A leucine on one of the target's helices sits in the middle of this site, with a phenylalanine and a leucine from the starting nanobody's CDR1 resting against it. Nearby, a strand offers backbone hydrogen bonds, and lysines dot the rim. The target is a hexosyltransferase from Acrobeloides nanus, possibly just one domain of it.

Target sequence: MTSKRIFMIGQSQNSSLNKQVIEEARKFRDILILNFEEHYLNLTYKGYGMLEYVNKYCKNLKCVQKTDTDATVNVKGLEKLCNALPENEHIITGMVWHKLGVSRDPNGKHYIPPYVYPNEYYPDFATGTAYLLSGYHIAQRMLDSLRNNTPFFTSGNFRHVNEDALFTGMVRESARIKLQDIGGYMCCIKSHGVSYYLLLFMNLLA

Starting nanobody: QVQLVESGGGLVQAEGSLRLSCLVSGDGLNPFLKGWYRQAPGKQREFVARIFSGGSIDYADSVRGRFTISKDNSKKTLYLQMGSLQPEDTAVYYCRLVSDDDYWGQGTQVTVSS

The predicted pose of the binder on its target:
């Protein structure tokens, strides 16, 4: 089975840097350039862009691995895990966290007012460092859930929600997709403060 | 070199119980997933139960509520407690570990008489 890496990058206000990224993307064909400025709080747009890309161009994929650019993952093991998971059942696998509190500080970067989301905690979710989406058409199911069943897609708060809590928590739960905990086995080390400007995901085939 | 050795199979009457064990030998594996599968004569191997390394557990619908998967890391052993056994549970049962490689045991026969 083969896998393919695709880097997801937002745009810079520096036009010279954008030109260099475009030239690299043409040469190696492994970069997806998104229509928004690169910024840590734009991770929800990157998650959305991942799902749109997979749904549009990768319909026959059993597994998609999302990984932060500053994380190291066990690619060989993840390919074996993907092969062991059912192709006709949707599962999100990763390091599961519980009871992440919804930020209510109006001065905080991740502020969510109660009228947008009244719950005290987000649902359980796979942390954003690395998670595996498995099952044919899982991206379509997640996109439908995001668009139709969550309060955030049409709100001004979409960019403020923690990316992982949004996609692997709320969107997943609303879509009734299983969440499976493999702890830290998927990913070993994350560098503090660098993960928000590059996304790496792996296209895993069954 | 990793070896998986199943034990605990045998002949049991319907509604009976068995406990299968899978002893893992070899150097420090850290698998993502441990599981049990079974194959009845003339049928494809099918999933029975699995435990993910973070503790999540999943069962096939046909065994949910009757079988329990567990592990003992200090003994390097994976277990399947099978209760309320029916003739349809008759099969060779295999343990599986998924890590950098995909490992299977040789299997243990379970036969449930009516």

All structures and binding effects here are computed estimates, untested by experiment. Numbering is sequential along each chain, not by an antibody scheme. Mutations are always in the nanobody, and the starting design is the first running best.

The first mutant is Asp58Gln. In CDR2, Asp58 forms a salt bridge with target Lys178 while sitting near the like charge of target Glu89. The mutation is predicted to reduce affinity and is dropped. The mutant has no reliable docked position, so I can only infer that neutralizing the charge costs more attraction than it relieves repulsion.

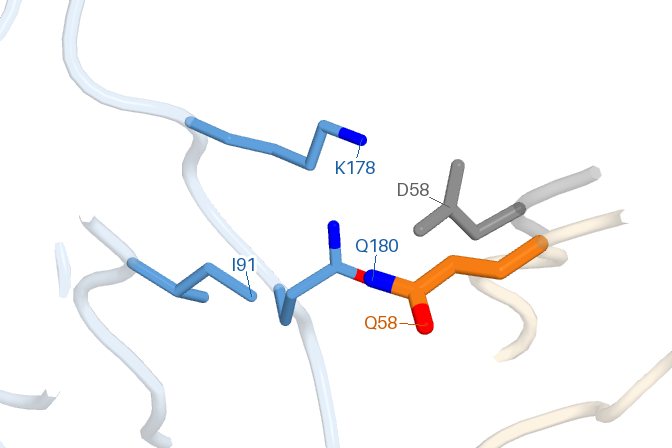
Asp58Gln near target Ile91, Lys178 and Gln180, with the old side chain gray, the new one orange and target residues blue. The close-ups each come from a single predicted structure, whose polar contacts are dashed; the text counts only contacts that most of the models share.

Ser53Gly removes a CDR2 side chain that hydrogen-bonds to the backbone of target Ile182 and lies against Ile182 and Tyr185. It tightens predicted binding, and this mutant becomes the running best. Gly53 only grazes target residues 181 to 183, and the hydrogen bond from nanobody Asp100 to target Asn74 also disappears. Lost contacts don't explain a gain, but glycine may let the loop settle more comfortably beside the strand.

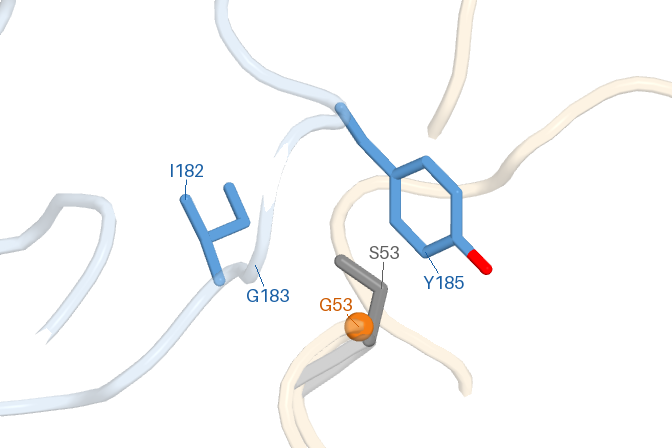
Ser53Gly beside target Ile182, Gly183 and Tyr185.

Next come Leu33Phe, Ser56Lys and Asp102Tyr together. Leu33 rests on the central leucine, target Leu81, Ser56 hydrogen-bonds to target Gln180 and the Asp181 backbone, and Asp102 leans on target Lys80. Predicted affinity falls sharply, so none is kept. The binding mode becomes uncertain. All three side chains grow, making crowding plausible, but no single mutation can be blamed.

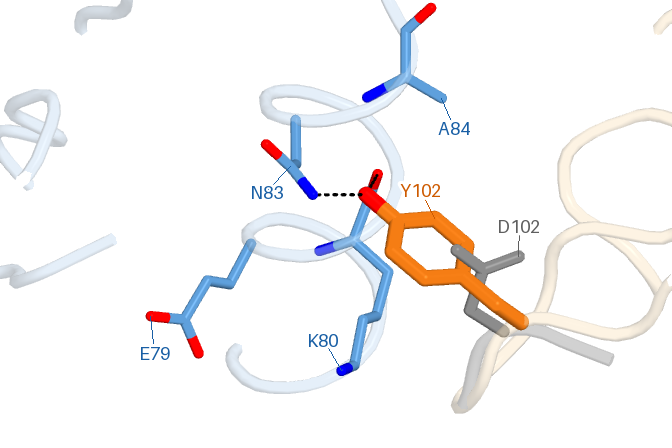
Asp102Tyr near target Glu79, Lys80, Asn83 and Ala84.

Another mutant combines Phe32Leu, Phe52Tyr and Asp100Tyr. Phe32 covers target Gly77, Leu78, Leu81, Ile182 and Tyr185, and Phe52 covers target Leu85, Thr93 and Gln180. Asp100 only brushes the helix's start. Judged against the running best, the modelled hold is far looser, and the mutant is discarded. It finds no convincing placement, perhaps because both aromatic contacts are disturbed at once.

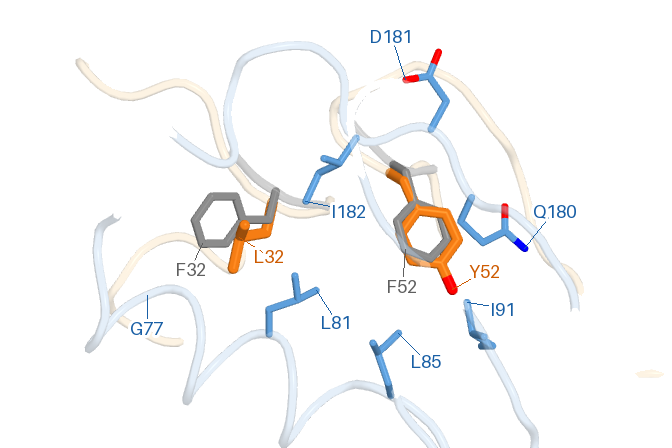
Phe32Leu and Phe52Tyr overlaid on the earlier design's pose, near target Gly77, Leu81, Leu85, Gln180 and Ile182.

Phe52His on its own changes the ring lying on target Leu85, Thr93 and Gln180. Should it be adopted, the target is expected to be held much more weakly, so Phe52 stays. No dependable complex emerges. Histidine is smaller and more polar, which suggests this patch prefers a fully hydrophobic ring.

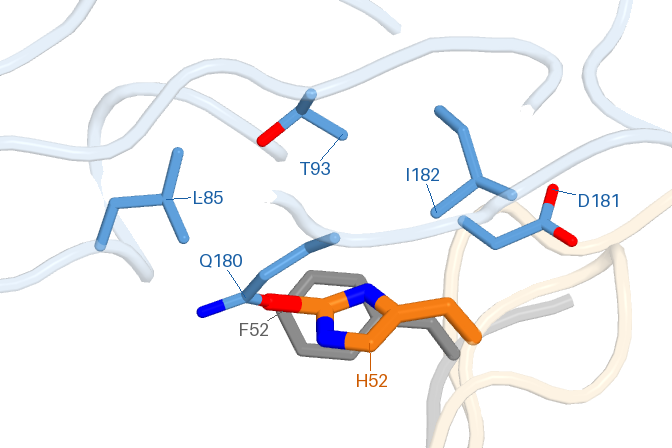
Phe52His among target Leu85, Thr93, Gln180, Asp181 and Ile182.

Leu29Ser, Val98Ile and Ser99Ala span CDR1 and CDR3. Leu29 has no lasting target contact, Val98 sits on target Lys80 and Leu81, and Ser99 skims target Asn74 and Gly77. The set is predicted to enhance affinity, and all three join the running best. Ile98 keeps the same partners, Ala99 skims Gly77, and Ser29 stays clear. Isoleucine's extra carbon may fit the helix surface better, though its contribution isn't isolated.

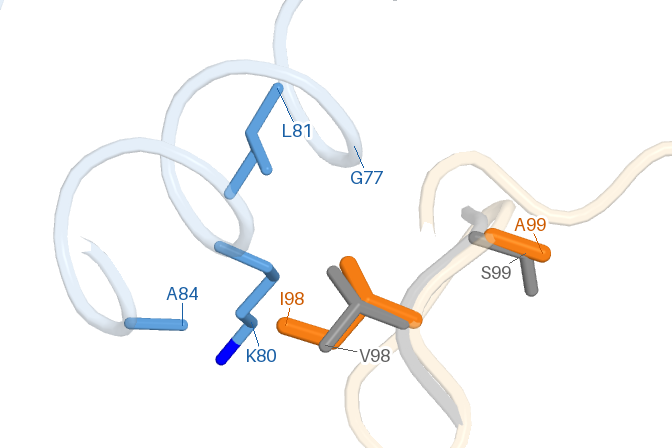
Val98Ile and Ser99Ala along target Gly77, Lys80, Leu81 and Ala84.

With Ser56Ala, Asp58Thr and Asp100Leu, three polar groups change. Ser56 bonds to target Gln180 and Asp181, Asp58 pairs with target Lys178, and Asp100 lightly meets target Asn74, Lys76 and Gly77. The combination greatly loosens modelled binding and is left behind. Its docking is unresolved. Removing two negative charges near target lysines could contribute.

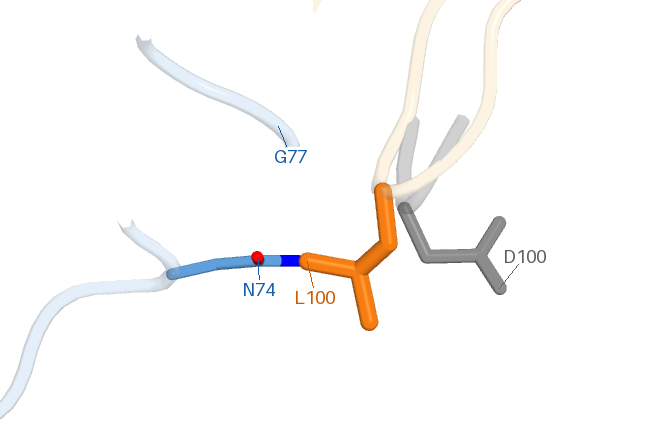
Asp100Leu overlaid on the earlier design's pose, next to target Asn74 and Gly77.

Phe52Thr, Gly53Ile and Asp102Glu alter the ring on target Leu85, the glycine beside target Ile182, and the aspartate on target Lys80. Computed affinity is greatly reduced, and the running best stands. With no trustworthy geometry to inspect, my guess is that threonine covers too little of the patch while isoleucine crowds the neighboring backbone.

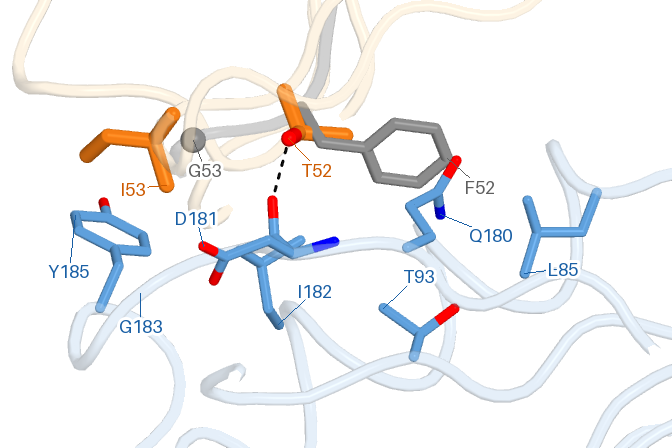
Phe52Thr and Gly53Ile near target Leu85, Thr93, Gln180, Ile182 and Tyr185.

Then there is Gly54Phe with Asp100Glu and Asp102Tyr. Gly54 makes backbone-to-backbone hydrogen bonds with target Asp181 and Ile182, while the aspartates lie along the helix, near target Asn74 and Lys80 respectively. The predicted hold is much looser, so these are dropped too. The nanobody has no clear seat. Backbone pairing needs a close approach that a phenyl ring could obstruct, although the CDR3 mutations may share the blame.

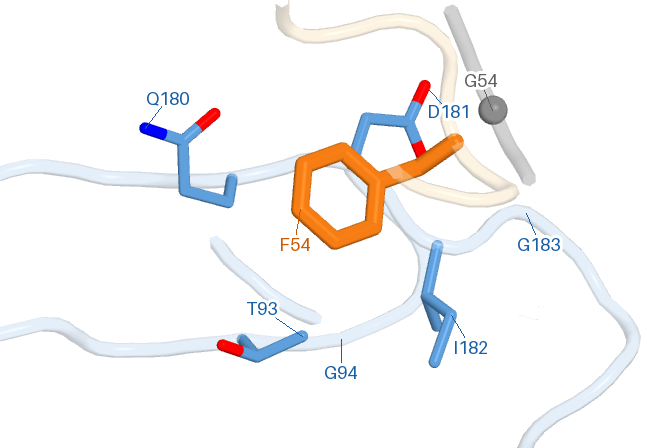
Gly54Phe overlaid on the earlier design's pose, by target Thr93, Gly94 and Gln180 through Gly183.

Gly53Asp, Gly54Ser and Asp100Asn replace both glycines running along target Asp181 and Ile182, plus the aspartate skimming target Asn74. If adopted, they are expected to weaken binding greatly, so none is taken. The orientation is again uncertain. The turn may need glycine's flexibility, and Asp53 would bring like charge near target Asp181.

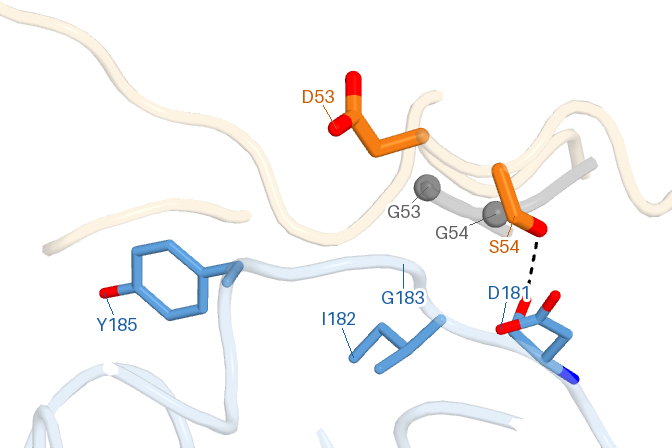
Gly53Asp and Gly54Ser beside target Asp181, Ile182, Gly183 and Tyr185.

Arg50Tyr changes a CDR2 residue that, in the running best, hydrogen-bonds to the backbone of target Ala84. It is predicted to be strongly affinity-reducing, and Arg50 stays. Tyr50 makes only glancing contact with target Leu85, Pro86 and Ile91. Arginine's long, flexible donor probably reaches a carbonyl at the helix end that the rigid ring misses.

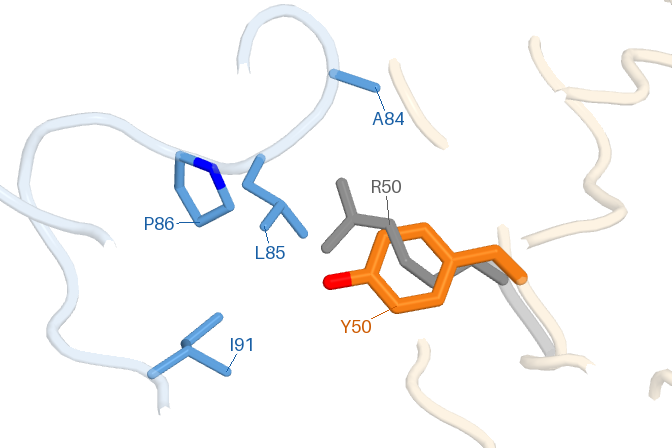
Arg50Tyr near target Ala84, Leu85, Pro86 and Ile91.

Now take Lys34Met, Ser56Gly and Ile57Thr. Lys34 has no persistent target contact, Ser56 still bonds to target Gln180 and Asp181, and Ile57 just brushes Gln180. Together they tighten predicted binding and enter the running best. Gly56 merely grazes Gln180, Met34 and Thr57 make no regular contact, and Asp58 loses its salt bridge to target Lys178. The contacts don't account for the gain, which might reflect loop shape. Evidently that bridge is dispensable here, so it may not fully explain Asp58Gln either.

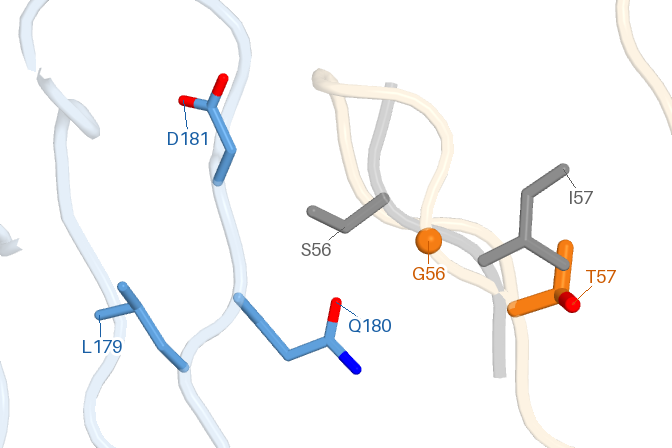
Ser56Gly and Ile57Thr alongside target Leu179, Gln180 and Asp181.

Leu33Ile, Phe52Met and Asp100Ser change the leucine on target Leu81, the ring on target Leu85, Thr93 and Gln180, and the aspartate skimming target Asn74. Modelled affinity drops steeply, and the mutant is set aside. It gives no credible arrangement. The first two swaps stay hydrophobic, so shape may matter too, though the three effects can't be separated.

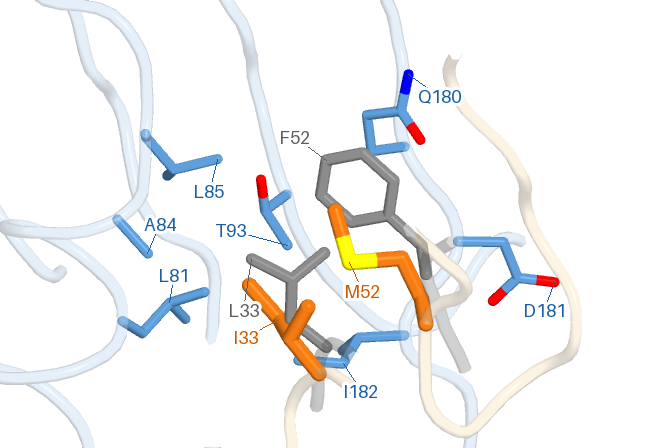
Leu33Ile and Phe52Met near target Leu81, Ala84, Leu85, Thr93 and Gln180.

Pro31Asn replaces a CDR1 proline in faint contact with target Ile182. Against the running best, the predicted hold is looser, so the proline stays. Asn31 brushes target Ile182 and Tyr185, and nanobody Asn30 and Phe32 gain packing against Tyr185. Added contact doesn't help here, possibly because proline's rigidity was keeping the loop in shape.

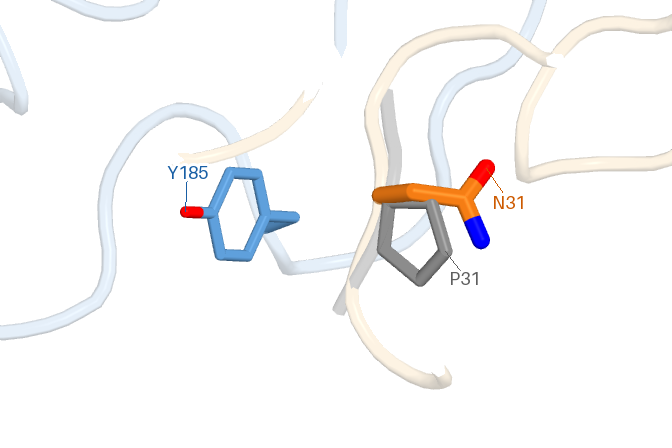
Pro31Asn next to target Tyr185.

Arg50Met swaps the arginine bonded to the backbone of target Ala84 for a long, uncharged chain. With it, the target is expected to be held far more weakly, and it is not kept. The complex cannot be placed with confidence. Taken with Arg50Tyr, this suggests that bulk cannot replace arginine's charged, hydrogen-bonding tip.

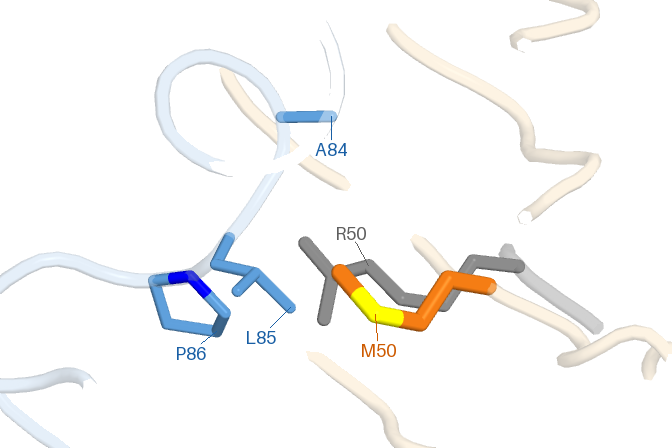
Arg50Met near target Ala84, Leu85 and Pro86.

The best design overall carries Leu29Ser, Lys34Met, Ser53Gly, Ser56Gly, Ile57Thr, Val98Ile and Ser99Ala. It is predicted to bind far better than the start, with moderate confidence in the modelled interface.

Final nanobody: QVQLVESGGGLVQAEGSLRLSCLVSGDGSNPFLMGWYRQAPGKQREFVARIFGGGGTDYADSVRGRFTISKDNSKKTLYLQMGSLQPEDTAVYYCRLIADDDYWGQGTQVTVSS

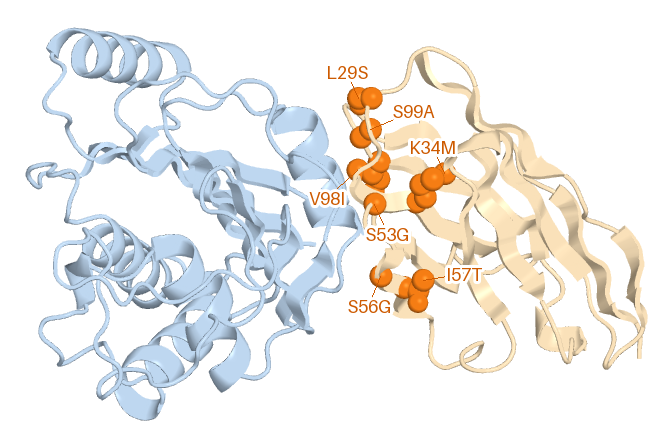
The final complex, with the target pale blue, the nanobody pale orange and side chains that differ from the start as orange spheres.

For this target, the predictions favor hydrophobic cover around its Leu81, supplied by nanobody Phe32, Leu33 and Ile98, and a phenylalanine at position 52 over target Leu85, Thr93 and Gln180. They favor arginine at 50 to reach the target's Ala84 backbone, and proline at 31. Along the target's strand, they favor a glycine-rich CDR2, with Gly54 pairing to the backbone of target Asp181. Support is most direct for positions 31, 50, 52 and 53, each mutated alone.

At the rim, keep nanobody Asp58, which outperforms glutamine, along with Asp101, which forms a salt bridge with target Lys76, and Asp102, which rests on target Lys80. Avoid replacing Arg50 or Phe52, and be wary of bulk at 53, 54 or 56, although that warning comes from combined mutations. Don't chase extra contacts for their own sake, since predicted binding here can improve even as hydrogen bonds disappear.